The target was the translesion error-prone DNA polymerase V autoproteolytic subunit from Chromatiaceae.

Target sequence: MSPPFCHDNRQASRPRPATKPLRVGAIPCPVARAMPCPLPRMTWPVQAGFPSPAEDDQEPAIDLNALLVPHPEATFLLRVRGHSMTGAGIDDGDVLLVDKALTPSHGRIVIAVVDGEFTVKRLHLGRDGVRLEAANPDYAPIRFQGGQELQVWGVVTRVIKTL

Starting binder sequence: MIPFARENADGTLDLAARTPSGATLVIATLPGMRVVEERRDGDRVTLAVEEVRPNPYGIPYDFNYVELYFDDDDYLVISLRRRR

All structures and outcomes reported here are computed predictions that have not been checked by measurement.

## Mutant 1

Following substitution of alanine for Thr24 and glutamine for Phe70 in the binder, predicted binding was greatly reduced. No reliable complex emerged. Thr24 had paired its backbone with target Gln148 and Leu150 and rested against Glu149, while Phe70 had lain against target Arg127. Either change could have been responsible, and the starting design remained the current lead.

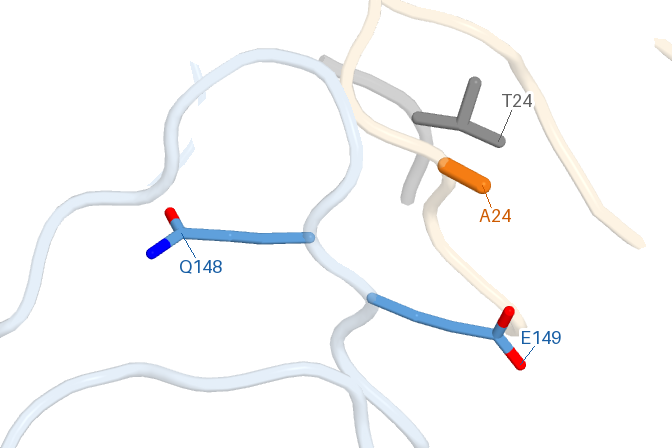
Alanine in place of Thr24 near target Gln148 and Glu149, with the old side chain gray, the new one orange and target residues blue. Throughout, dashed lines are the polar contacts of just the one model drawn; the text counts only contacts that most of the models share.

## Mutant 2

Serine in place of Met1, with tyrosine in place of Ile27, pushed predicted binding sharply downward. Met1 had touched target Leu125, Gly129 and Val130, and Ile27 had met target Pro104. Lost nonpolar contact or aromatic crowding may have contributed, but the mutant could not be placed with confidence.

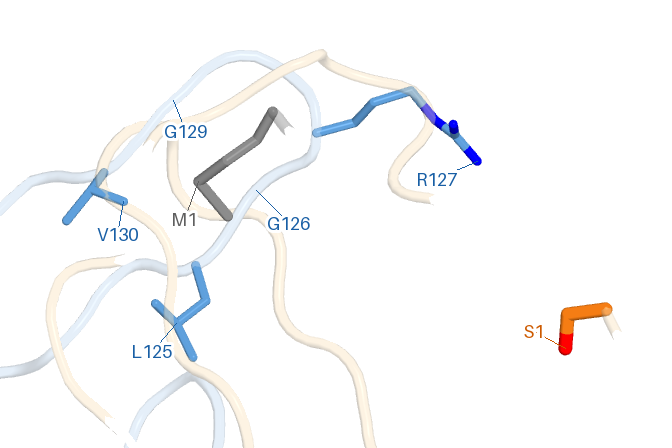
Serine in place of Met1, overlaid on the earlier pose near target Leu125, Gly129 and Val130.

## Mutant 3

Glutamine in place of Phe70, with leucine in place of Ile78, was likely to be highly detrimental to binding. The original residues had contacted target Arg127 and Thr103, respectively, and the new arrangement was uncertain. Glutamine at position 70 was a plausible cause, being shared with mutant 1, but was never tested alone.

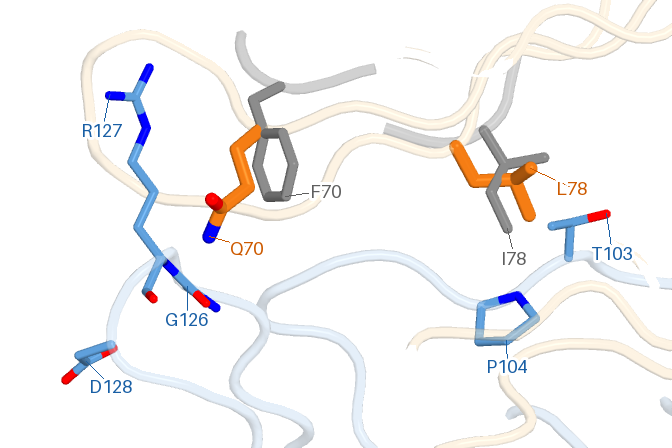
Glutamine in place of Phe70 and leucine in place of Ile78, near target Arg127 and Thr103.

## Mutant 4

The predicted effect of lysine in place of Gly58 was to improve binding. This loop glycine had made no stable contact, whereas lysine lay against target Glu73. The added surface and complementary charge probably helped, although no salt bridge was seen. This mutant became the current lead.

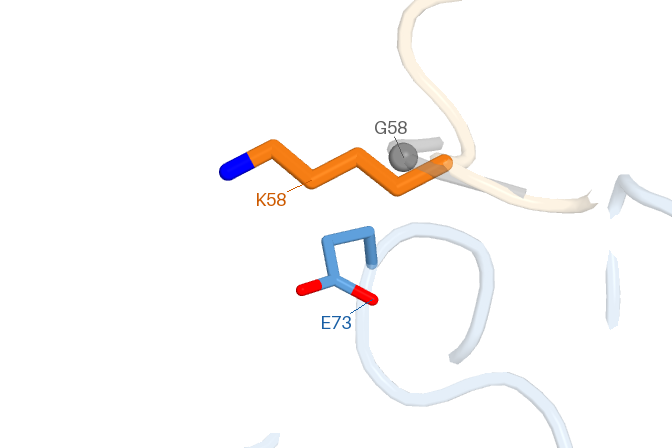
Lysine in place of Gly58, beside target Glu73.

## Mutant 5

With threonine in place of Ile78, predicted binding was essentially unaltered. The smaller, similarly branched side chain still reached target Thr103. Elsewhere, binder Gly22 lost its backbone hydrogen bond to target Gly147 at no evident cost. Ile78 was retained.

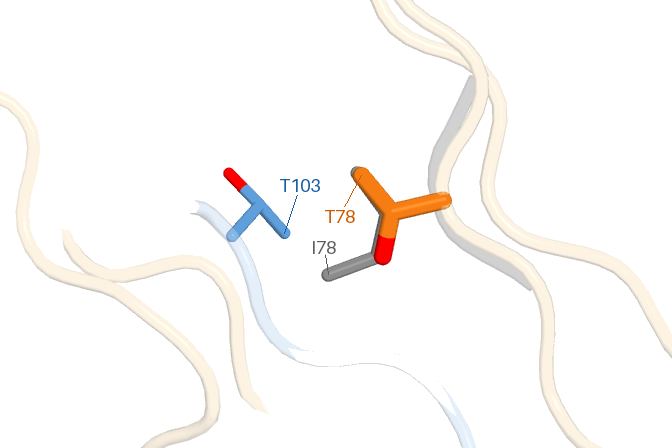
Threonine in place of Ile78, beside target Thr103.

## Mutant 6

Glutamine in place of Ala28, with valine in place of Tyr65, pushed modelled binding upward. Alanine had only grazed target Thr103 and Pro104, while glutamine packed against both and hydrogen-bonded to Thr103. Position 65 made no stable target contact in either form, but the two contributions were not separated. Both substitutions entered the current lead.

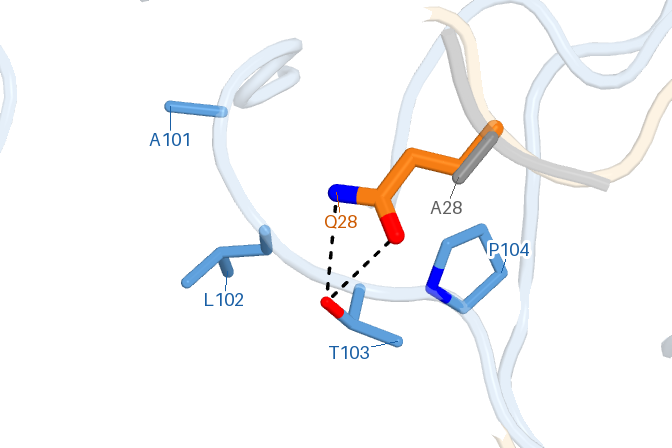
Glutamine in place of Ala28, near target Thr103 and Pro104.

## Mutant 7

Valine in place of Leu76 was likely neutral for binding. It kept the backbone hydrogen bond to target Leu125 and added packing there, while binder Met1 lost contact with that leucine. These changes may have offset each other, and Leu76 was kept.

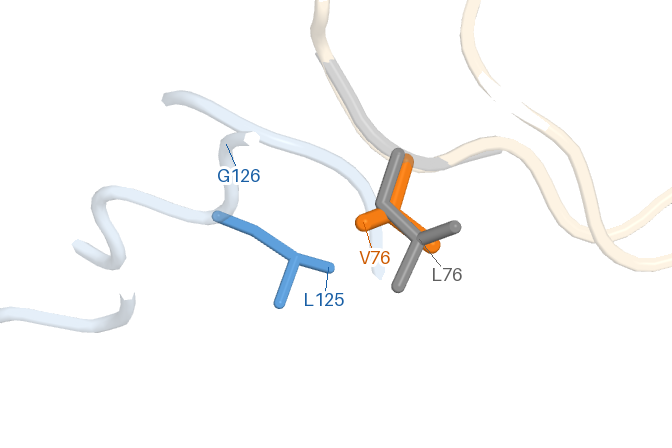
Valine in place of Leu76, near target Leu125 and Gly126.

## Mutant 8

The computed effect of glutamine in place of Gly22 was to reduce binding severely. Both residues only brushed the target loop around Gly146 and Gly147, yet the binder shifted. This position may require a backbone shape that glycine adopts more readily than glutamine.

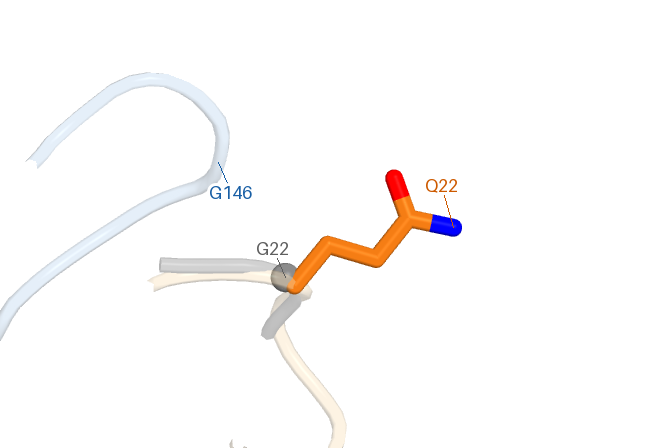
Glutamine in place of Gly22, beside target Gly146.

## Mutant 9

With isoleucine in place of Tyr57, predicted binding was greatly reduced, and no dependable complex was obtained. The loop tyrosine had spanned target Ala74, Lys100 and Ala101, a patch that a shorter, branched side chain probably could not cover.

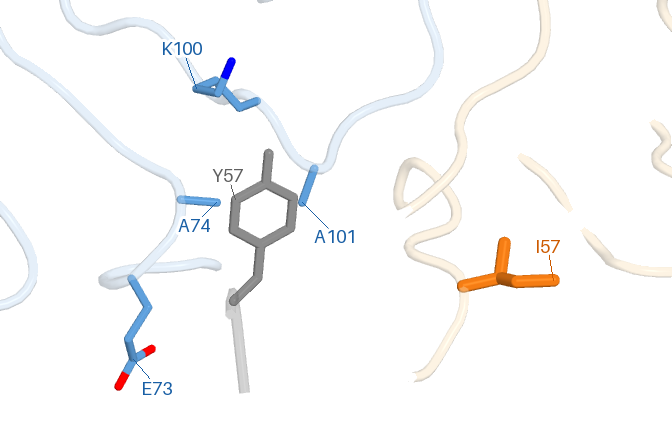
Isoleucine in place of Tyr57, overlaid on the earlier pose near target Ala74, Lys100 and Ala101.

## Mutant 10

Proline in place of Asp74 pushed computed binding downward. The backbone hydrogen bond to target Arg127 survived, but the salt bridge and packing with that arginine disappeared. This suggested that the acidic side chain itself mattered.

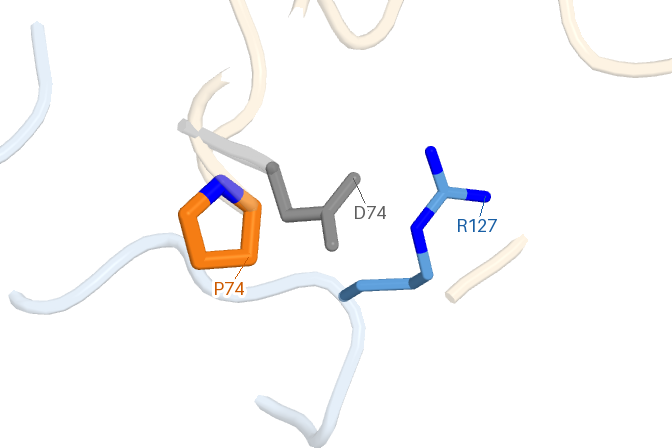
Proline in place of Asp74, beside target Arg127.

## Mutant 11

Arginine in place of Gln28, with leucine in place of Phe70, was likely detrimental to binding. Arginine preserved the glutamine's contacts and added a hydrogen bond to the backbone of target Ala101, while leucine still met target Arg127. With mixed gains and losses elsewhere, the contacts did not explain the decline.

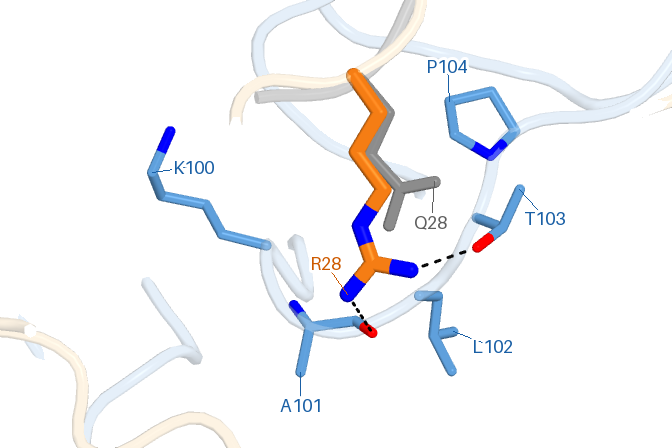
Arginine in place of Gln28, near target Ala101, Thr103 and Pro104.

## Mutant 12

Asparagine in place of Gly22 did essentially nothing to predicted binding. It formed a backbone hydrogen bond with target Gly147. Asparagine tolerates some backbone shapes typical of glycine, which could explain why it fared better than glutamine. The current lead kept Gly22.

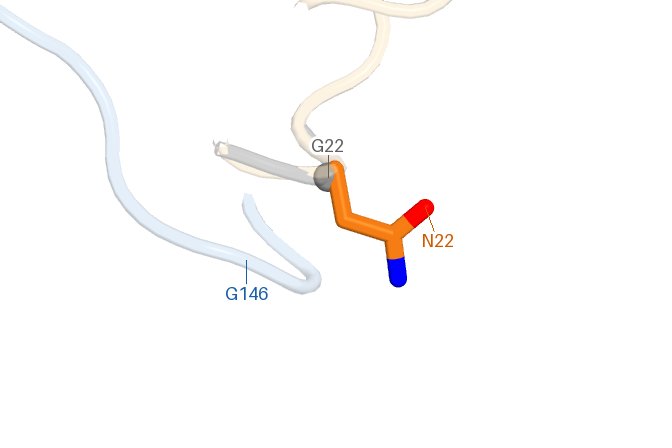
Asparagine in place of Gly22, beside target Gly146.

## Mutant 13

With leucine in place of Ile59, modelled binding was about the same. Both residues rested against target His71, consistent with their similar size and nonpolar character. The substitution was not carried forward.

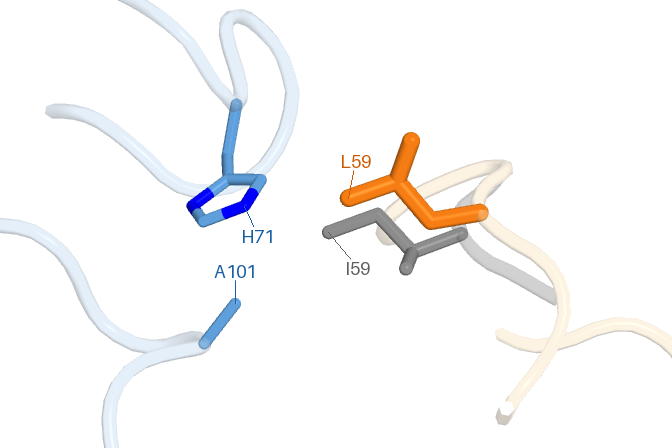
Leucine in place of Ile59, near target His71 and Ala101.

## Mutant 14

Leucine in place of Arg6, with glutamate in place of Leu76, drove predicted binding far downward. Position 6 lost its salt bridge to target Glu149, and position 76 its backbone hydrogen bond to target Leu125. Binder Asp74 also lost its backbone bond to target Arg127. Lost charge pairing, disturbed strand pairing or both could have accounted for the drop.

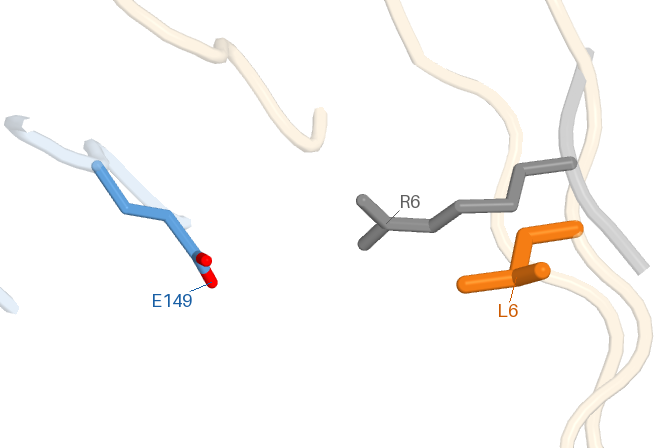
Leucine in place of Arg6, beside target Glu149.

## Mutant 15

Alanine in place of Gly22, with valine in place of Ile59, was likely to be very harmful to binding. The mutant had no well-defined position on the target. Alanine may have restricted the backbone, or the shorter valine may have fallen short of target His71, but neither was examined separately.

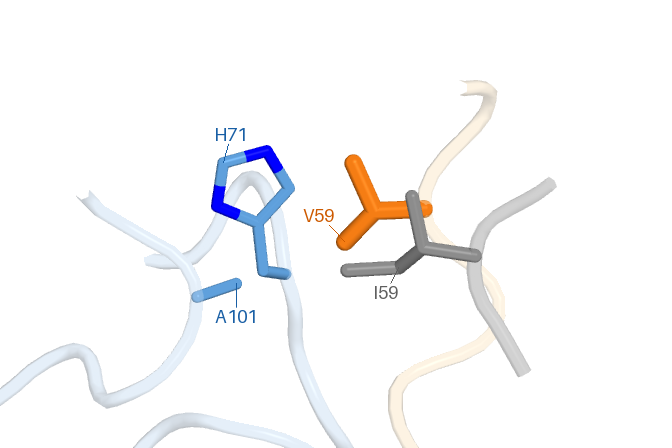
Valine in place of Ile59, near target His71 and Ala101.

## Mutant 16

The expected effect of tyrosine in place of Asp74, with glutamine in place of Tyr75, was to weaken binding greatly. The new residues still touched target Arg127 and His106, respectively, but position 74 lost both its salt bridge and its backbone hydrogen bond. This again pointed to the aspartate, although removing the ring at position 75 may also have contributed.

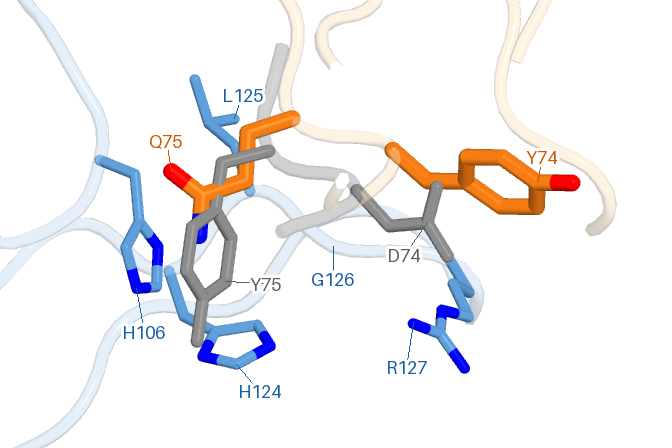
Tyrosine in place of Asp74 and glutamine in place of Tyr75, near target Arg127 and His106.

## Mutant 17

With alanine in place of Leu25, predicted binding was enhanced. This strand position kept its contact with target Val130 but lost Leu150. Elsewhere, binder Tyr57 traded target Ala101 for Phe76, binder Ile59 moved from target His71 to Ala101, and binder Pro60 met His71. The smaller side chain may have let the binder settle more favorably. This mutant became the current lead.

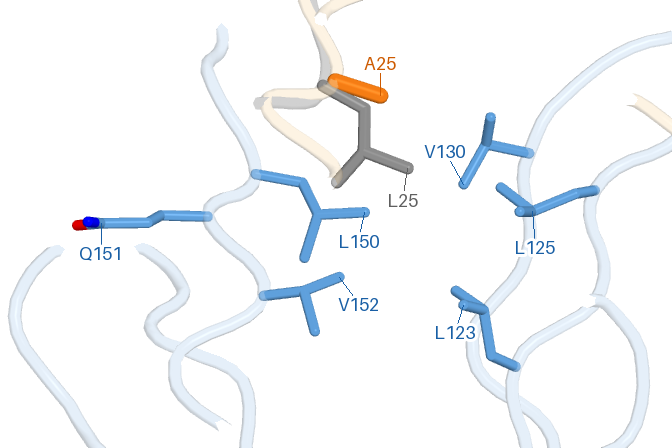
Alanine in place of Leu25, near target Leu125, Val130 and Leu150.

## Final design and target preferences

Mutant 17 was the best design overall, with a confidently modelled interface and far better predicted binding than the start. It carried alanine in place of Leu25, glutamine in place of Ala28, lysine in place of Gly58 and valine in place of Tyr65.

Final binder sequence: MIPFARENADGTLDLAARTPSGATAVIQTLPGMRVVEERRDGDRVTLAVEEVRPNPYKIPYDFNVVELYFDDDDYLVISLRRRR

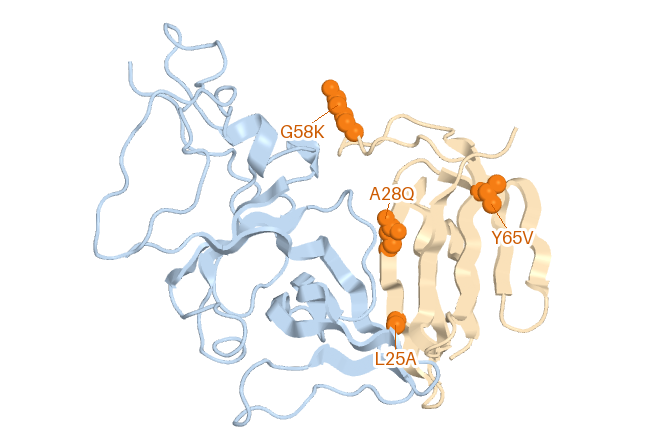
The final complex, with the target pale blue, the binder pale orange and side chains that differ from the start as orange spheres.

The predictions favored a binder held by backbone pairing, with Thr24 and Val26 along target Gln148 to Val152, and Asp74 and Leu76 against target Arg127 and Leu125. Complementary charges surrounded these strands. Single substitutions supported aspartate at binder position 74 for target Arg127 and lysine at 58 for target Glu73, while support for arginine at 6, opposite target Glu149, came from a double mutant.

The models also preferred a small residue at binder position 25, tyrosine at 57 over target Ala74 and Lys100, and glycine or asparagine at 22. Paired substitutions suggested, less firmly, keeping the binder's nonpolar Met1 and Ile27, its aromatic Phe70 and Tyr75, and its hydrogen-bonding Gln28 together with Val65. Leucine at 59, valine at 76 and threonine at 78 were tolerated. The clearest changes to avoid, on these predictions, were glutamine at 22, isoleucine at 57 and loss of the aspartate at 74.